# Minibinder mutations against a DUF302 domain-containing protein

The target is a DUF302 domain-containing protein from Rhodocyclales.

Target sequence: MQKKAAHRLRPLRRLATAALLAAFSAAAQAQIVEHLLEPTDLANARAALEDSIVAEGLMPASVSEFGDMLKRTAADLGHPADIYRDAVILTFCSAQVAGRMTSENPRHIALCPLSMALYNLPSEPQRVYLTYRLPATGTPGGAQAEALLGRIARRTAESLGLDGHRTIH

Starting binder sequence: SKEVALALVLELNKQARKRLKGPDAKKKTFKVYKKLVKFVKKLDLDPESEEFKKAAEKKAEEILAAV

Co-folded model of the target and the binder:
Amino acid sequence: MQKKAAHRLRPLRRLATAALLAAFSAAAQAQIVEHLLEPTDLANARAALEDSIVAEGLMPASVSEFGDMLKRTAADLGHPADIYRDAVILTFCSAQVAGRMTSENPRHIALCPLSMALYNLPSEPQRVYLTYRLPATGTPGGAQAEALLGRIARRTAESLGLDGHRTIH
Amino acid sequence: SKEVALALVLELNKQARKRLKGPDAKKKTFKVYKKLVKFVKKLDLDPESEEFKKAAEKKAEEILAAV
């Protein structure tokens, strides 16, 4: 009567092993964080983001007029001119975060200029997305970078009078 | 509602943007926006009422005169 119980445990161990492997696979993916800023416009969202970066004690961001570049190059390069209504990329550096991240691993230099993008779509001018990648290093320096980005995003939404619904992609 | 109040702020801010000139225009335009957001959040009127709209319009003119 006790020999029948041993055969049921083998399938359960295989299911538990498969579940653990699926969890590890999901954790390895790069992530894009997005905050929905609605209702606002690109000009006010950009001013709010610029102010929020400076409020952290950082140097003013470098701004790339990304949407304008795409519009100017569309005919010559064969991409659509109207992927975005407006799009800008703000790039900035925190010496504290950068120093921590590169001391943990010199390869983390690839992640050190932090950047955040603002864009809206042609049909939805008052629906602004604040979008950035997570420096998912699995280290304290990466966690500090993520916390800094989160504070900047939250202050940006608050200065616009918004909650800024957060999504991870 | 909150969305109606913020939509009005955006409209008033677009009008302010057209009137503000010079190298500080963007900074002044956002200053107007922030002050209007703070004002309408404290305004104890129905956001869809004519009284709300007139109060917000008056505040926008006062802010513009001061920037």

All structures and binding outcomes described here come from computation rather than experiment.

## Y33T and V37N

The Y33T/V37N variant ranks far lower than the starting design. On binder helix 2, Y33 originally rests against target N44 and L160, while V37 grazes target L160 and G161. The variant has no reliable modelled position on the target. Removing a large ring and making its neighbor polar plausibly leaves L160 poorly covered, although the two effects cannot be separated.

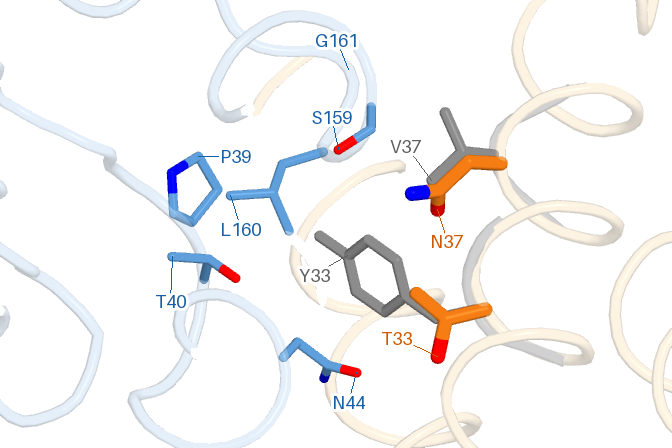
Y33T and V37N are overlaid on the starting pose near target N44, L160 and G161, with old side chains in gray, new ones in orange and target residues in blue. In every panel, a dashed line is a polar contact in that particular model; only those that persist from model to model count as bonds in the text.

## K2E and Y33H

Predicted affinity decreases with K2E and Y33H. On binder helix 1, K2 only skims target G161 and D163, and E2 keeps a faint contact with G161. H33 still lies against target N44 and L160, and binder K41 gains a hydrogen bond to the G161 backbone. The smaller, more polar ring may cover L160 less well, but the charge reversal could also contribute.

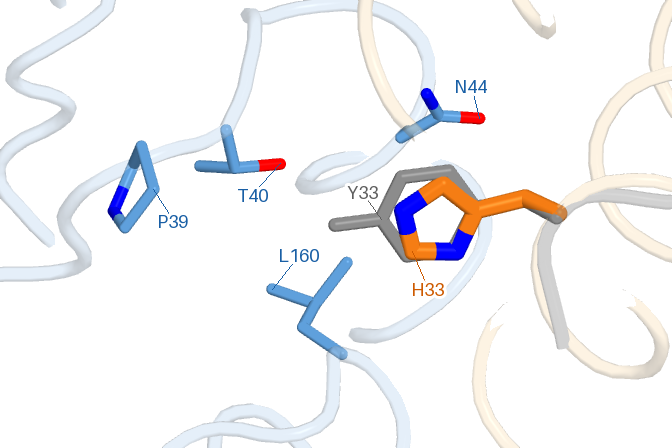
Y33H is shown with target T40, N44 and L160.

## L10A and N13H

Together, L10A and N13H are predicted to impair binding severely. In the starting design, these helix 1 residues meet adjoining parts of the target: L10 sits against loop residues P39, T40, D41 and Q126, and N13 hydrogen-bonds to N44. The variant cannot be docked with confidence. Alanine probably leaves a gap, and histidine may not reproduce the amide's hydrogen-bond geometry.

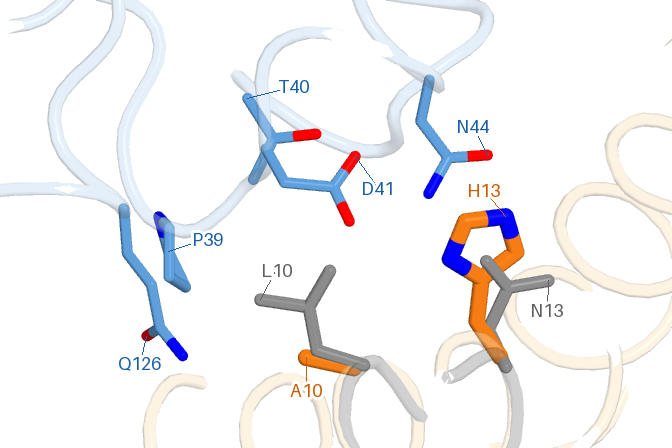
L10A and N13H are superimposed on the starting pose beside target P39, T40, D41, N44 and Q126.

## F30W and Y33M

The variant carrying F30W and Y33M is expected to be a much weaker binder. Binder F30, on helix 2, normally lies across target helix residues N44, A47 and A48, next to the Y33 contact with N44 and L160. No dependable binding arrangement emerges after the mutations. Tryptophan may be too bulky here, or flexible methionine may be a poor substitute for a flat ring.

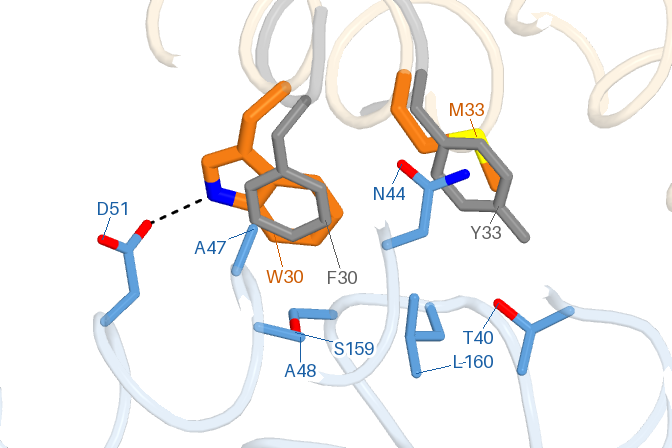
F30W and Y33M appear with target N44, A47, A48 and L160.

## L10I and K14R

Combining L10I with K14R lowers the ranking. I10 keeps the leucine's contacts with target P39, T40 and Q126 but loses D41. One turn along helix 1, K14 lightly touches target D41 and Q126, whereas R14 has no persistent partner. Binder Y33 gains a hydrogen bond to target T40. Reduced contact around D41 may account for the decline, but neither mutation can be singled out.

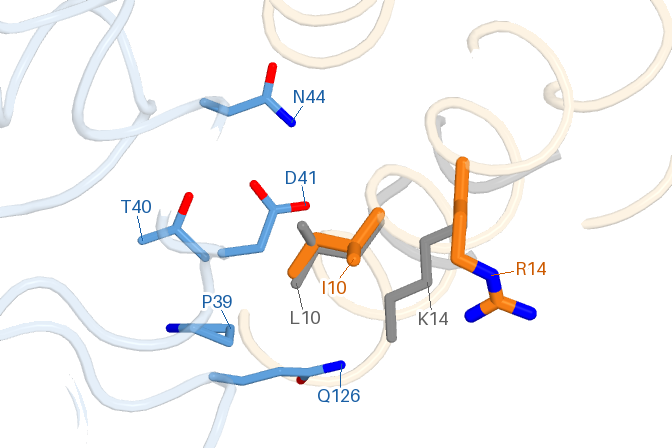
L10I and K14R are drawn near target P39, T40, D41 and Q126.

## Y33A and A60F

Predicted affinity falls sharply with Y33A and A60F. Alanine removes the ring that meets target N44 and L160, and the model no longer places the binder reliably. Binder A60, on helix 3, has no stable target contact to lose. The missing ring is the more direct explanation, although a bulky F60 could also disturb the binder's fold.

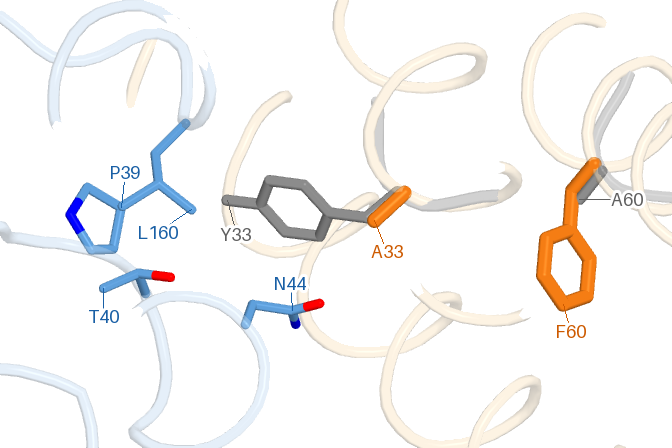
Y33A and A60F are shown in a close-up on the starting pose, with target T40, N44 and L160.

## K2Q and F30L

The K2Q/F30L variant ranks far below the starting design, and its binding position is uncertain. Binder K2 is only marginally involved with target G161 and D163, so suspicion falls mainly on the loss of F30. Leucine remains hydrophobic, but its branched shape may fit target N44, A47 and A48 less well than a flat ring.

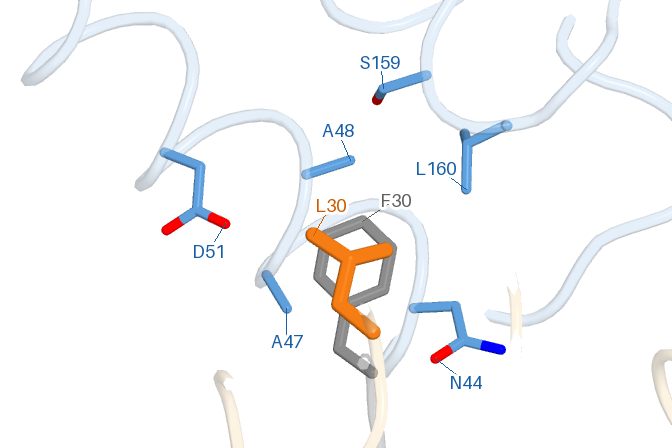
F30L is shown against target N44, A47 and A48.

## F30S

On its own, F30S is predicted to impair binding greatly. The phenyl ring covers target N44, A47 and A48, and with serine in its place no credible complex is obtained. This single mutation establishes the importance of binder position 30 in the model. The small target alanines probably present a shallow, nonpolar surface that a short, polar side chain cannot cover.

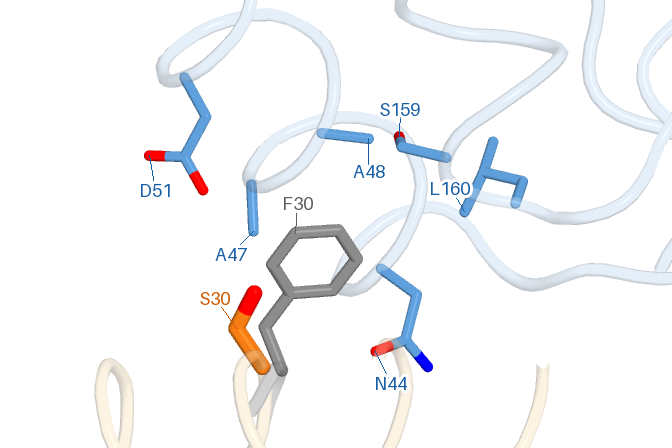
F30S is drawn beside target N44, A47, A48 and D51.

## A7E

Predicted affinity increases with A7E. Binder A7, on helix 1, makes no lasting contact with the target, whereas E7 reaches P39, which binder L6 and L10 already touch. No salt bridge appears, so the benefit probably comes from the longer side chain lying against the proline ring. This variant becomes the current lead, and E7 is carried forward.

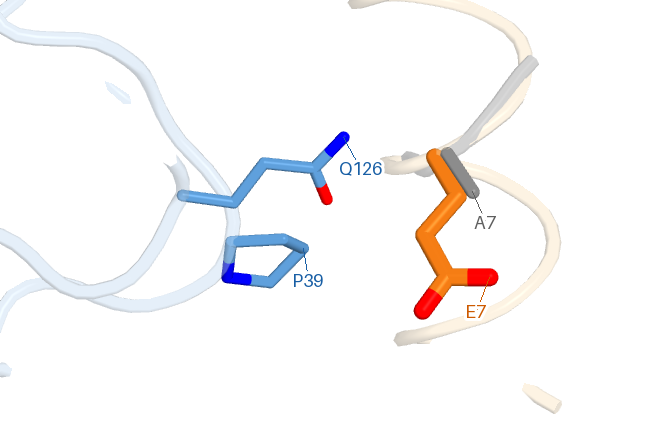
A7E is shown with target P39 and Q126.

## L6N and Y33M

Adding L6N and Y33M to the current lead gives a much lower ranking, with no well-supported docking position. Binder L6 supplies a nonpolar contact with target P39, for which asparagine is likely a poor match. Methionine again removes the ring facing target N44 and L160. Both binder helices at the interface are altered, so either mutation could be responsible.

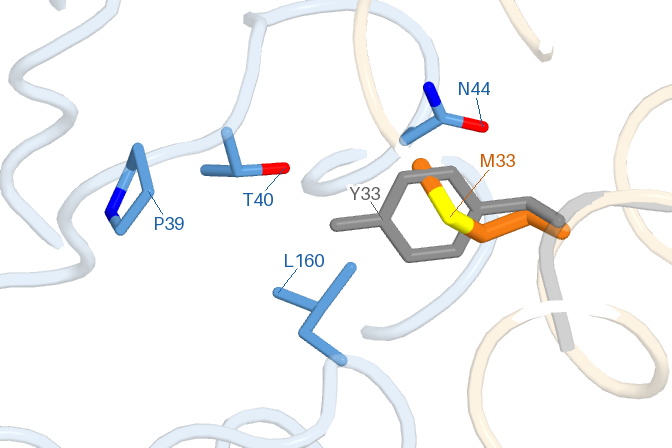
Y33M is overlaid on the current lead's pose near target P39, T40, N44 and L160.

## F30Y

F30Y leaves predicted affinity essentially unchanged. Binder Y30 covers target N44, A47 and A48 just as phenylalanine does. In contrast to the serine result, this suggests that a hydroxyl is tolerated as long as the six-membered ring remains. The current lead keeps F30.

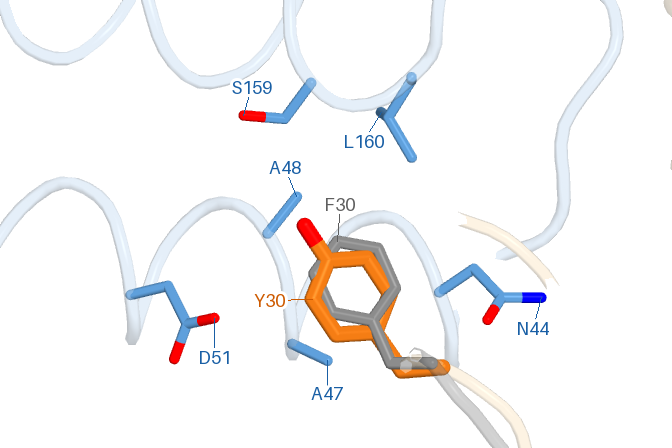
F30Y appears alongside target N44, A47 and A48.

## K14I and K34N

With K14I and K34N, the design is expected to be a far weaker binder. K34, on binder helix 2, forms a salt bridge with target D51, while K14 only brushes target D41 and Q126. The variant's placement is unresolved. Short, neutral asparagine cannot preserve the charge pair, which is a likely cause, although isoleucine also removes a positive charge near D41.

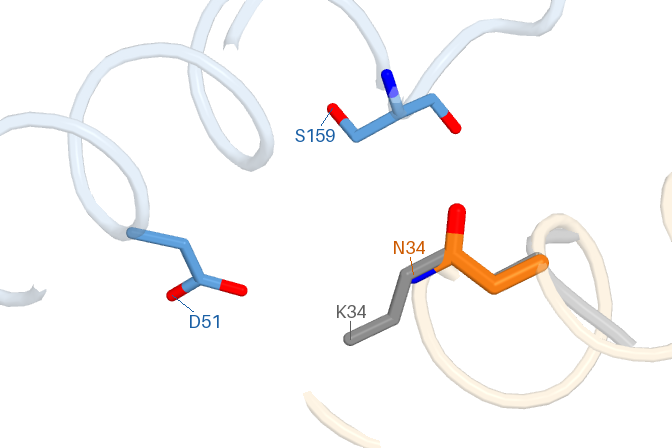
K34N is superimposed on the current lead's pose with target D51 and S159.

## K14R and Y33Q

The pairing of K14R and Y33Q is predicted to impair binding markedly, and it yields no trustworthy complex. Binder K14 has only slight contact with target D41 and Q126, and R14 was compatible with a defined pose when paired with L10I. Y33Q is therefore the likelier cause. Glutamine can form hydrogen bonds but lacks a broad ring to set against target N44 and L160.

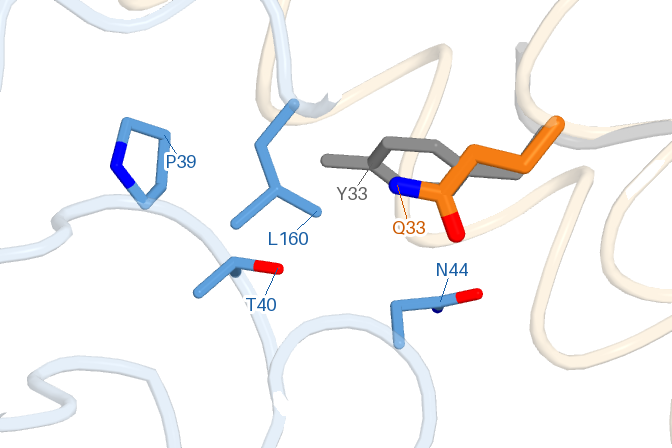
Y33Q is placed on the current lead's pose beside target T40, N44 and L160.

## E48K

The E48K variant ranks about level with the current lead. Position 48 lies in a binder loop, and neither glutamate nor lysine engages the target consistently. The charge reversal probably matters little because it is away from the interface. It is not retained.

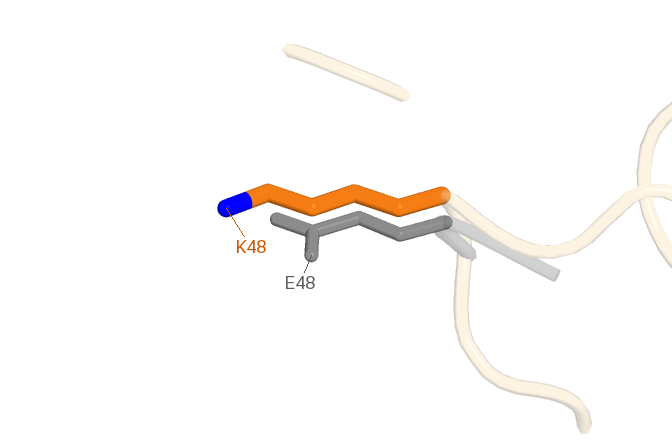
E48K is shown with no target residue close enough to be drawn.

## R17N and F30Y

R17N together with F30Y is predicted to improve binding. On binder helix 1, R17 forms a salt bridge with target D41, whereas N17 has no regular target contact. Y30 preserves the ring's contacts with target N44, A47 and A48. Since F30Y alone was neutral, the gain seems to require R17N, alone or in combination, but the contacts do not explain it. Both mutations join E7 in the current lead.

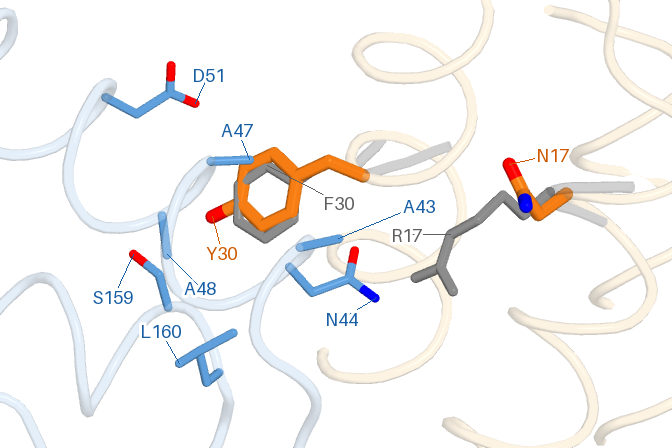
R17N and F30Y are drawn with target A43, N44, A47 and A48.

## L6N and Y30F

Predicted affinity drops steeply with L6N and Y30F, and the binder's position becomes uncertain. Y30F restores a ring that covered target N44, A47 and A48 equally well in earlier designs. This points toward L6N, which puts a polar amide in place of the leucine contacting target P39. The inference is tentative, because F30 has not been assessed separately alongside binder N17.

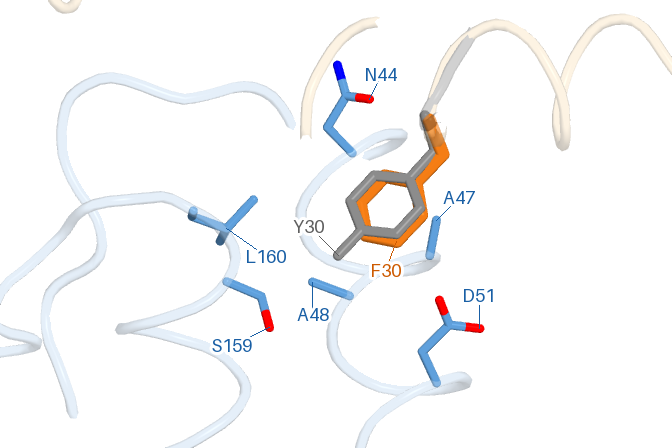
Y30F is overlaid on the current lead's pose near target N44, A47 and A48.

## L10Y and Y33I

The L10Y/Y33I variant ranks much lower, with no convincing bound arrangement. In the current lead, binder L10 fits against target T40, D41 and Q126, while Y33 hydrogen-bonds to target T40 and contacts N44 and L160. Tyrosine at position 10 may crowd the target loops, and isoleucine at position 33 offers neither a ring nor a hydroxyl.

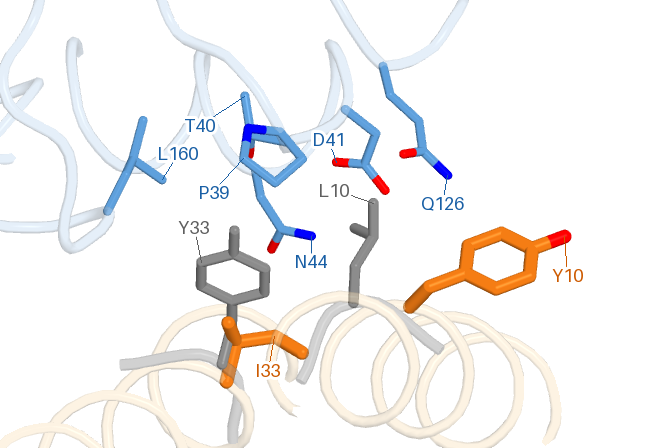
L10Y and Y33I are superimposed on the current lead's pose with target T40, D41, N44, Q126 and L160.

## E3R and L10I

E3R and L10I produce what is expected to be a stronger binder. Near the start of binder helix 1, E3 only grazes target P39, whereas R3 lies along E38 and P39 and forms a salt bridge with E38. I10 retains target T40 and Q126 and exchanges D41 for P39. The new charge pair is a plausible source of the gain, especially as L10I ranked lower when paired with K14R, but neither mutation is isolated. Both are retained.

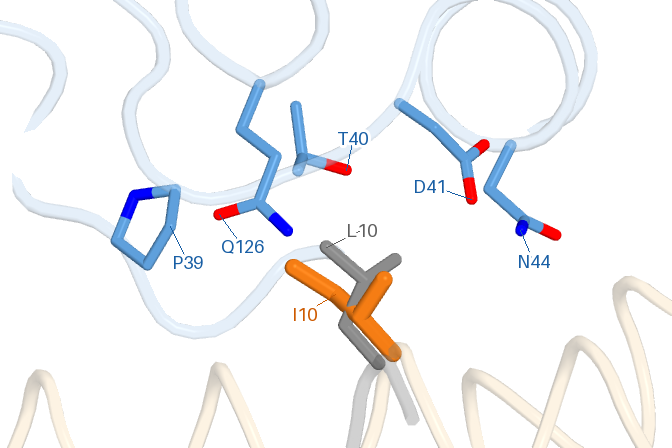
L10I is shown among target P39, T40, D41 and Q126.

## Final design

The best design overall carries E3R, A7E, L10I, R17N and F30Y. It ranks far higher than the starting design, and its interface is predicted with confidence.

Final binder sequence: SKRVALELVIELNKQANKRLKGPDAKKKTYKVYKKLVKFVKKLDLDPESEEFKKAAEKKAEEILAAV

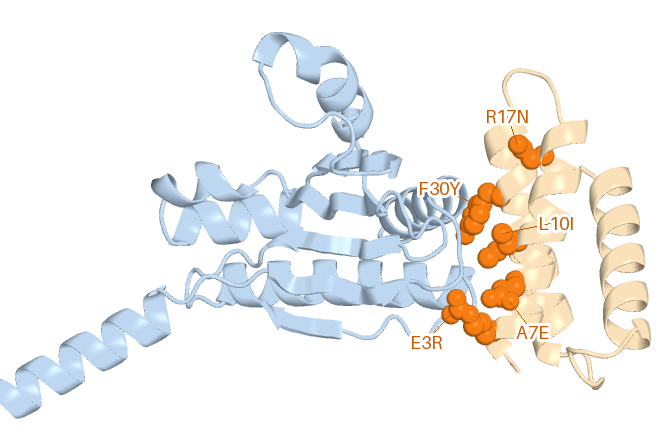
The complete final complex is shown with the target in pale blue, the binder in pale orange and the side chains that differ from the start as orange spheres.

## What the predictions favor at this target

On binder helix 2, the predictions favor aromatic residues at positions 30 and 33. Phenylalanine or tyrosine at 30 covers target N44, A47 and A48. Tyrosine at 33 contacts target N44 and L160 and hydrogen-bonds to T40. Every variant replacing it ranks lower, and only the one with histidine keeps a defined pose, though all carry a second mutation. Nearby, binder V37 adds nonpolar contact with L160, and K34 pairs with target D51.

On helix 1, the favored side chains surround target P39: leucine at 6, glutamate at 7, and leucine or isoleucine at 10. Arginine at 3 complements target E38, and asparagine at 13 hydrogen-bonds to target N44. Not every salt bridge is needed, since the design ranks higher in a variant that loses the one between binder R17 and target D41.

The predictions argue most clearly against serine at 30 and non-aromatic residues at 33. With less certainty, because the evidence comes from paired mutations, they also disfavor leucine or tryptophan at 30, asparagine at 6, alanine or tyrosine at 10, and loss of the positive charge at 34.